Side-chain recognition between a nanobody and a DUF6894 family protein

The target was a DUF6894 family protein from an unclassified Methylobacterium, or possibly one domain of it.

Target sequence: MSRFFFNVYDGVSAPDDTGTELANWQDARVAAINLAGSILRDEAHRIALSDEWHIEVTDERGLTLFRFDLFSTLSPVLTGGHGRSLDPFRR

Starting nanobody sequence: QVQLVESGGGVVQPGRSLRLSCAASGSISILFEMGWYRQAPGKQRELVASILSQPDYANYADSVKGRFTISRDNSKNTMYLQMNSLKPEDTAVYYCYAKLYYRSSSGSTVSYNYWGQGTQVTVSS

Computed backbone of the complex, before any changes:
């Protein structure tokens, strides 16, 4: 069993300060993906506006083991014709 | 603003079984994890078993593997611990635990940990 910390970042966030005991990092990765899914489902009305949404999983020393980023891109059709794109993730 | 209510503790003879329940109520947002810790007199609190909401993963302390089974009823936000083949060393106060994630008014997502009051389990002849 190892302790993993599931930090959610959407601009400013408070880190997970207690952690969760899981058998291995692969279980932690799956747990993080499922947490992201739960947040997307329950906060859909707000998530589409965040430019810096991600989940970071760390070990007890704060070492980042893996990270998931979410991006949303607004079509130029939705920005009102000739205006500049409002999509901050423009390639 | 989340309340955890434990039930099912008691005094039993060695080799018998008990089933603990923990019902979560209140302003429940994203329920990430529920579990049981126990603390015997003069000892540190230790994890007994835990279960994730998704995926449905259960983890057990080595001392209880094969004897204890944790389960959830997602429709009731209730968790159960089936304790079989109880031994005197299982004597402790058992605490229900839950970790939830909430969206703050500032837009941040924050984790909170909630604990029940504890229920006594005593295994003696």
């Amino acid at each position: 069993m190892s302790r993993f910390f599931f930090n959610v970042y959407d601009g400013v966030s408070a880190p997970d300060d207690t952690g969760t005991e899981l058998a291995n990092w692969q279980d932690a990765r799956v747990a993080a993906i499922n947490l992201a899914g739960s947040i997307l489902r329950d906060e859909a009305h707000r998530i589409a506006l965040s430019d810096e949404w991600h989940i970071e999983v760390t070990d007890e020393r704060g070492l980042t083991l893996f990270r998931f980023d979410l991006f949303s891109t607004l079509s130029p059709v939705l920005t009102g014709g000739h205006g500049r794109s409002l999509d901050p993730f423009r390639r | 603003q989340v309340q955890l209510v434990e039930s099912g503790g008691g005094v039993v003879q060695p080799g018998r079984s008990l089933r603990l329940s923990c019902a979560a109520s209140g302003s429940i947002s994203i329920l990430f994890e529920m579990g049981w810790y126990r603390q015997a007199p003069g000892k540190q609190r230790e994890l007994v078993a835990s279960i994730l909401s998704q995926p449905d993963y259960a983890n057990y302390a080595d001392s209880v593997k094969g004897r204890f089974t944790i389960s959830r009823d997602n429709s009731k936000n209730t968790m159960y611990l089936q304790m079989n083949s109880l031994k005197p060393e299982d004597t402790a106060v058992y605490y229900c635990y839950a970790k939830l994630y909430y969206r703050s008014s500032s837009g941040s997502t924050v984790s909170y940990n909630y604990w029940g009051q504890g229920t006594q389990v005593t295994v003696s002849s």

Residues are numbered sequentially along each chain, without an antibody numbering scheme. The site comprised a helical surface from D27 to R46, strand residues including F6, V8 and T20 to L22, and loop residues including V12, A14 and D16. The binder's CDR1 and CDR2 lay mainly against the helical surface and T20 to L22, while CDR3 ran across the strands and loops as far as E43.

All structures were computed, as was every verdict on whether a change strengthened, weakened or preserved binding. Each candidate was made from the parent, the best design up to that point, and compared with it.

(1) The variant with I30→V, P55→G and S104→R was predicted to bind about as tightly as the parent, which was retained. In CDR1, valine still touched the target's S38 and I39 but no longer D42. In CDR2, glycine lost proline's packing on V30 and only grazed N34. The new arginine found no stable partner, although the binder's R103 gained a hydrogen bond to the backbone of R46. Small losses and gains may have cancelled.

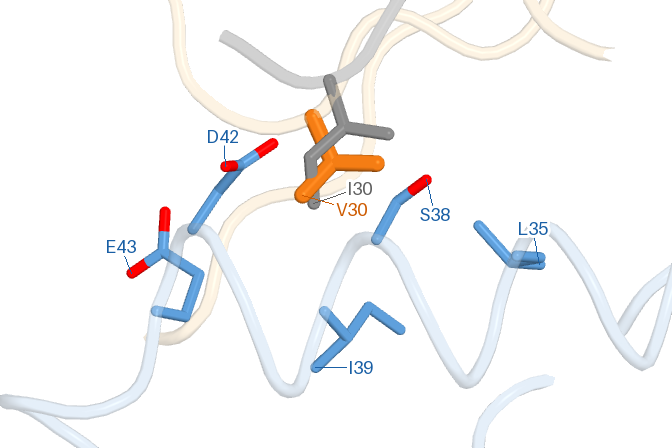
I30→V beside the target's S38, I39 and D42, with the old side chain gray, the new one orange and target residues blue. Only one of the repeated predictions is pictured each time, with dashes for its possible hydrogen bonds; the discussion ignores those that don't recur across predictions.

(2) Combining I30→F, Y97→W and K99→F gave far looser predicted binding. The complex could not be modelled reliably. In the parent, K99 of CDR3 formed a salt bridge with the target's D16 and hydrogen bonds to T18, T20 and the G19 backbone. Phenylalanine can supply none of these, a plausible cause, though the other substitutions may have contributed.

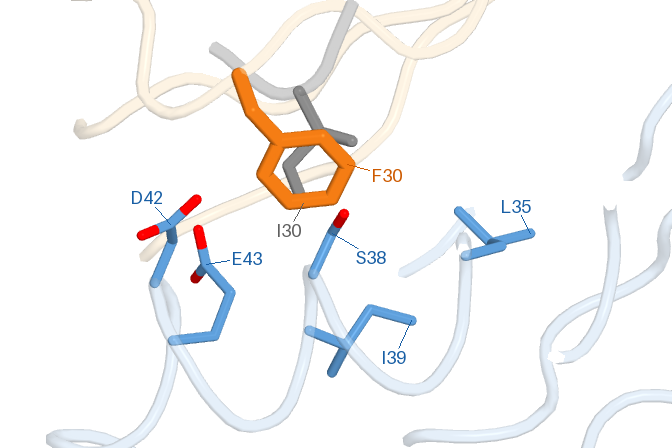
I30→F with the target's L35, S38, I39, D42 and E43.

(3) Against the parent, the candidate with Y57→I and T109→I won on predicted affinity and became the new parent. Position 57 in CDR2 still packed on the target's D27. Position 109 in CDR3 gave up its hydrogen bonds to D10, kept V8 and gained I39. Covering these hydrophobic side chains probably outweighed the polar loss, but the substitutions were not tested separately.

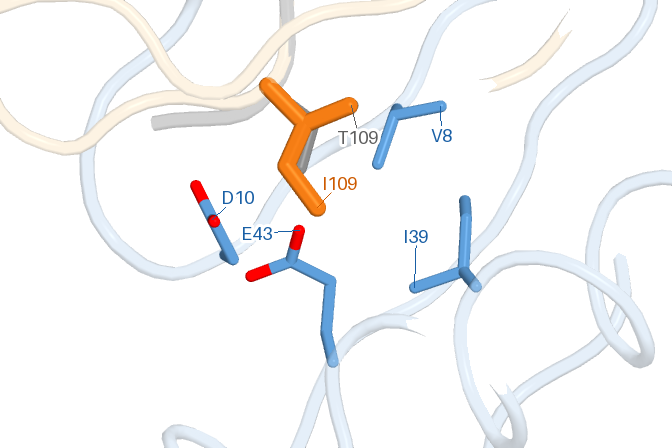
T109→I with the target's V8, D10, I39 and E43.

(4) The binder was changed by N59→Y and Y101→V, and a large impairment was predicted. Tyrosine at 59 in CDR2 kept the target's M1 but lost L22 and a hydrogen bond to the A23 backbone. Valine at 101 in CDR3 kept L35 but lost V8 and the hydrogen bond to the F6 backbone, presumably lacking tyrosine's reach and hydroxyl. The binder's R103 also lost a salt bridge with E43.

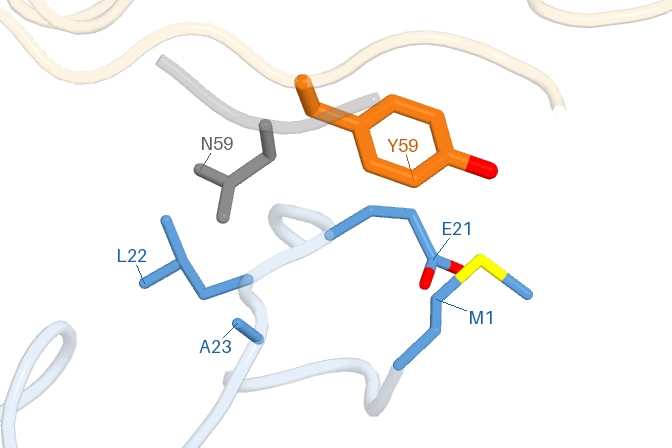
N59→Y with the target's M1, E21, L22 and A23.

(5) The variant with I30→L and I109→K was predicted to bind far less tightly. Leucine preserved the packing on the target's S38 and I39, though not D42. Lysine left V8 and I39 and merely brushed the loop from V12 to A14. Losing that hydrophobic contact seemed the likelier cost.

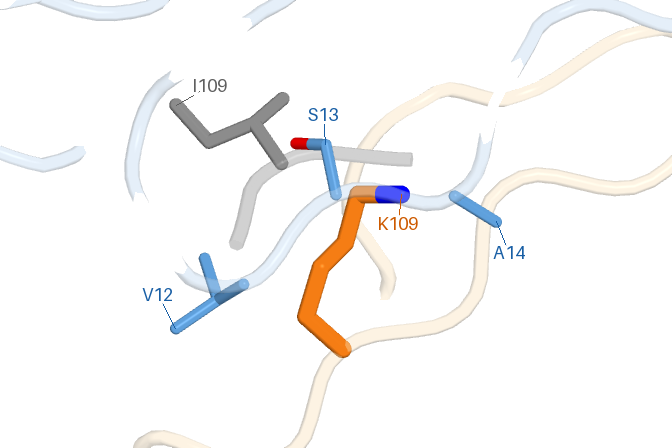
I109→K near the target's V12, S13 and A14, with the old binder laid onto the new pose.

(6) Pairing F32→L with E33→M in CDR1 loosened predicted binding greatly. The phenylalanine had lain against the target's F6, T20, A31 and L35; leucine fell short of L35. Methionine still touched T20 but lost glutamate's hydrogen bond to it. CDR2 also traded its packing on N34 for a backbone hydrogen bond, suggesting that the disturbance spread between loops.

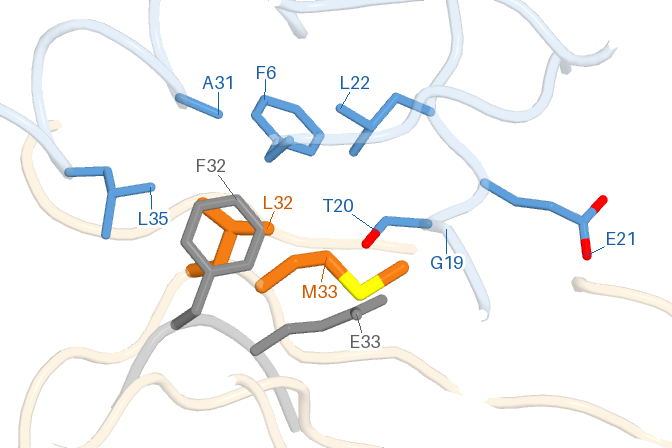
F32→L and E33→M with the target's F6, T20, A31 and L35.

(7) The candidate with P55→Q and K99→R lost heavily on predicted affinity. Glutamine kept the target's N34 but lost V30. Arginine reproduced lysine's bonds to D16, G19 and T20, so the contacts did not account for the size of the loss.

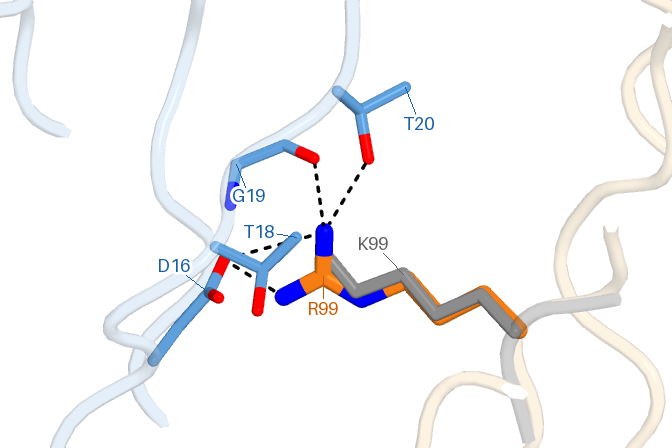
K99→R with the target's D16, T18, G19 and T20.

(8) The substitutions I57→L, S106→G and S108→A brought a predicted enhancement, and this candidate became the parent. Leucine packed on the target's D27 as isoleucine had, and glycine in CDR3 only skimmed V12. Serine 108 had made slight contact with D10 and V12, whereas alanine settled against V12 and S13. A small nonpolar group may suit this loop, although the credit could not be apportioned.

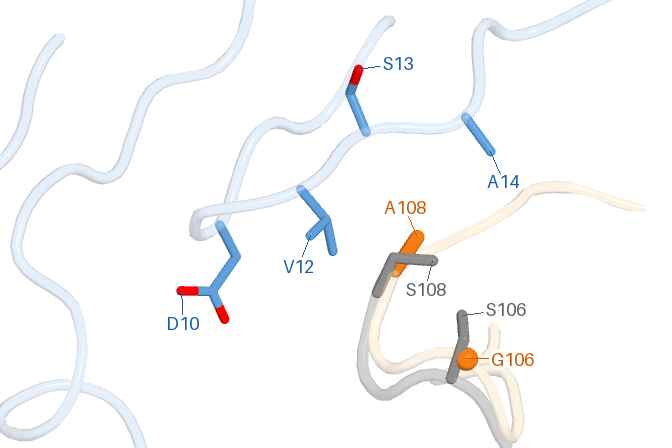
S108→A and S106→G with the target's D10, V12, S13 and A14.

(9) The variant with D56→V, L57→I and Y112→E was predicted to bind less tightly. Position 57 stayed on the target's D27, and neither 56 nor 112 held a steady contact before or after. The binder's P55 even gained packing on A31, leaving the decline unexplained by the interface.

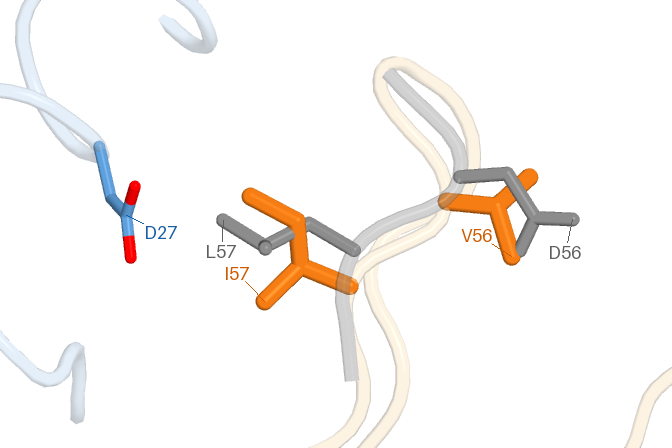
L57→I and D56→V with the target's D27.

(10) Together, Q54→E, P55→I and S111→V gave looser predicted binding. Glutamate in CDR2 only grazed the target's N34, where glutamine had packed, and isoleucine lost V30. In CDR3, valine replaced serine's hydrogen bond to D16 with simple packing, probably a poor exchange beside a carboxylate.

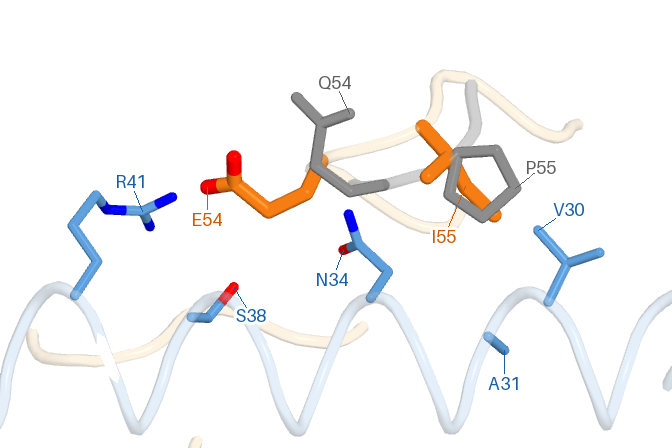
P55→I and Q54→E with the target's V30, A31, N34, S38 and R41.

(11) The candidate with I30→V and F32→G fell far behind on predicted affinity, and no dependable binding mode emerged. Valine at 30 had been tolerated in candidate 1, so suspicion fell on removal of the ring that covered the target's F6, T20, A31 and L35.

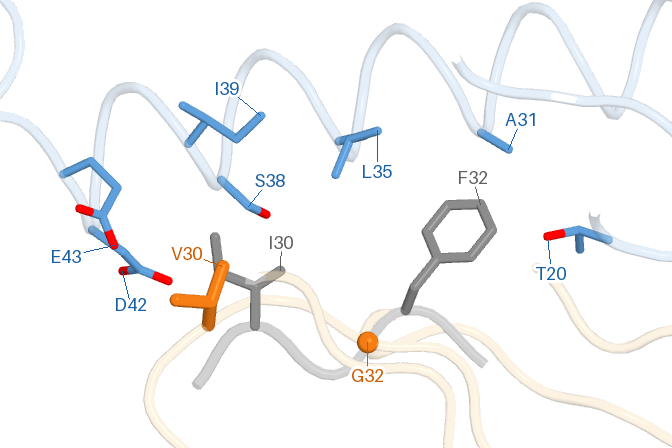
F32→G and I30→V with the target's T20, A31, L35, S38 and I39.

(12) The binder received K99→R, A108→L and V110→I, with severe impairment predicted. Arginine again kept lysine's polar bonds, leucine added the target's D10 to V12 and S13, and isoleucine stayed on A14. The binder's S111, however, lost its hydrogen bond to D16. The larger side chains may have crowded CDR3.

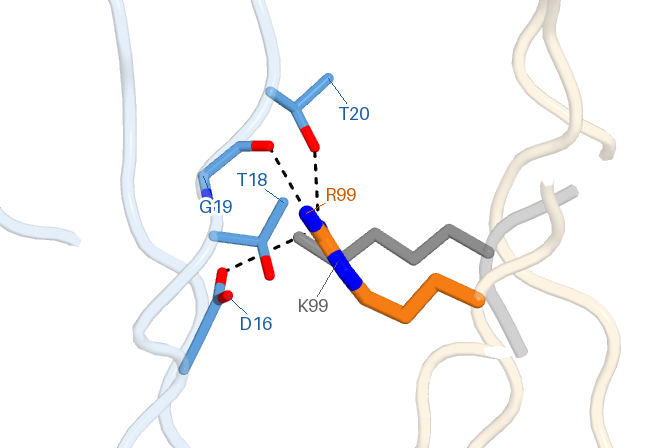
K99→R beside the target's D16, T18, G19 and T20.

(13) The variant with I30→V, L57→S and R103→H was predicted to bind much less tightly. Valine preserved the parent's contacts, but serine left the target's D27. In CDR3, arginine had formed salt bridges with D10 and E43, despite the nearby like charge of R46. Histidine, shorter and mostly neutral, hydrogen-bonded to E43 but lost both bridges. The binder's contacts with A14 and from S111 to D16 also disappeared.

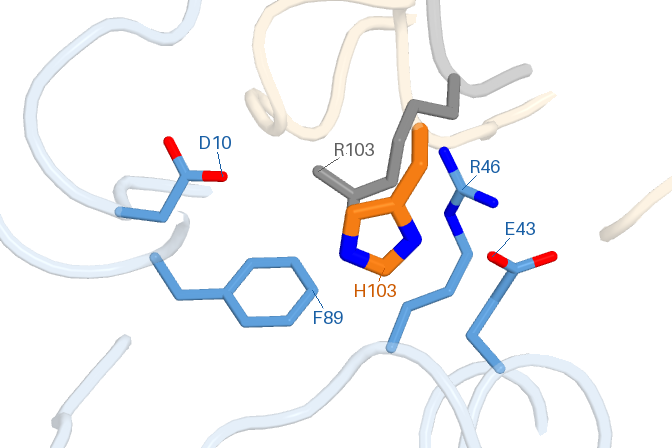
R103→H with the target's D10, E43, R46 and F89.

(14) With F32→W, S50→F and K99→R, predicted binding was far looser. Tryptophan kept the target's F6, A31 and L35 and hydrogen-bonded to T20, while arginine kept lysine's bonds. Phenylalanine in CDR2 spread over M1, E21 and L22, where serine had scarcely reached E21. Yet the binder's E33 lost T20 and its framework L47 lost E21, suggesting that added bulk displaced existing contacts.

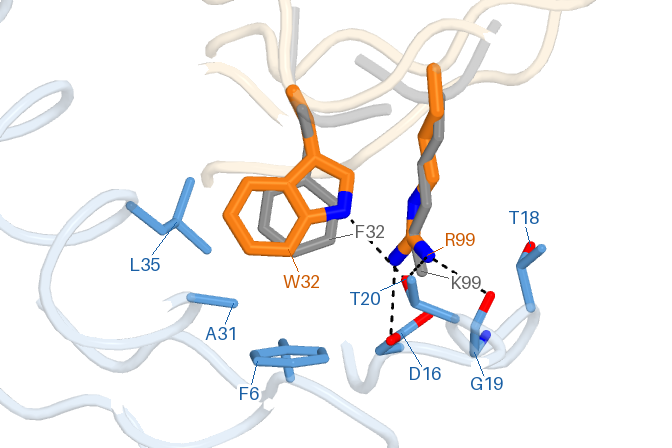
F32→W and K99→R with the target's F6, D16, T20, A31 and L35.

(15) The candidate with I30→S, F32→D and L52→V lost by a wide margin on predicted affinity, and its placement was uncertain. These positions had packed on the target's I39, F6 and L22, respectively, among others. Putting a charge against a largely nonpolar patch at 32 was probably especially costly.

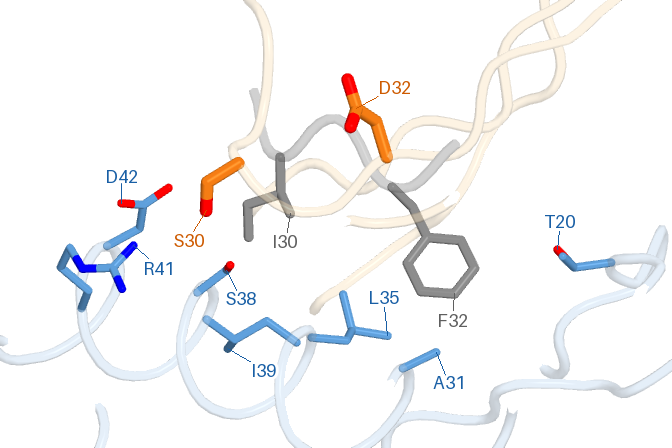
I30→S and F32→D with the target's T20, A31, L35, S38 and I39, the variant laid onto the earlier design's pose.

(16) The changes I30→T, R103→Y and I109→R produced a large predicted impairment. Threonine added a hydrogen bond to the target's D42, and arginine at 109 kept V8 and I39 while reaching W53 and D10. Tyrosine packed on E43, R46 and I47 but could form no salt bridges. Their loss, or a charge beside V8 and I39, may have outweighed the additions.

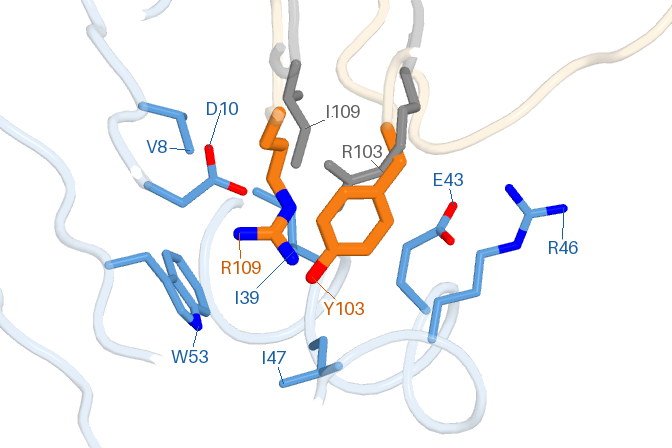
I109→R and R103→Y with the target's V8, D10, I39, E43, R46 and W53.

(17) The variant with I30→Y, S50→N and Q54→I was predicted to bind about as tightly as the parent, which stayed in place. Tyrosine kept the target's S38 and I39, reached D42 and hydrogen-bonded to E43. Asparagine bonded to the E21 backbone, and isoleucine maintained packing on N34. The extra contacts brought no evident net gain.

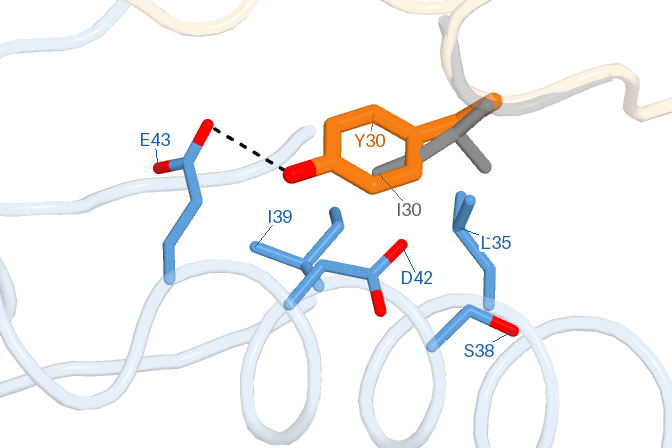
I30→Y with the target's L35, S38, I39, D42 and E43.

The best design was candidate 8, which carried Y57→L, S106→G, S108→A and T109→I relative to the start. Its interface was modelled with confidence, and its predicted binding was far stronger than that of the starting nanobody.

Final sequence: QVQLVESGGGVVQPGRSLRLSCAASGSISILFEMGWYRQAPGKQRELVASILSQPDLANYADSVKGRFTISRDNSKNTMYLQMNSLKPEDTAVYYCYAKLYYRSSGGAIVSYNYWGQGTQVTVSS

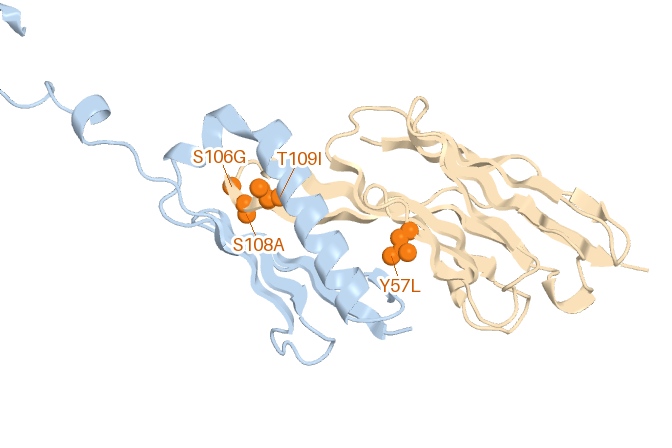
The final complex, with the target pale blue, the binder pale orange and side chains that differ from the start shown as orange spheres.

The predictions favored a binder that covered the target's hydrophobic patches while keeping specific polar anchors, although every candidate combined substitutions and individual preferences remained inferences. The packing came from the binder's F32 against F6, A31 and L35, Y101 against V8 and L35, and I109 against V8 and I39. Alanine at 108 suited V12 and S13, and leucine at 57 suited D27. The favored anchors were K99 and S111 at the target's D16, E33 at T20, the Y101 hydrogen bond to the F6 backbone, and R103 between D10 and E43.

Position 30 was more permissive, accepting valine or tyrosine in candidates that tied. The predictions argued against replacing F32, placing a positive charge at 109, removing the charge at 103, or exchanging K99 even for arginine. Added bulk that made new contacts while displacing established ones was also disfavored.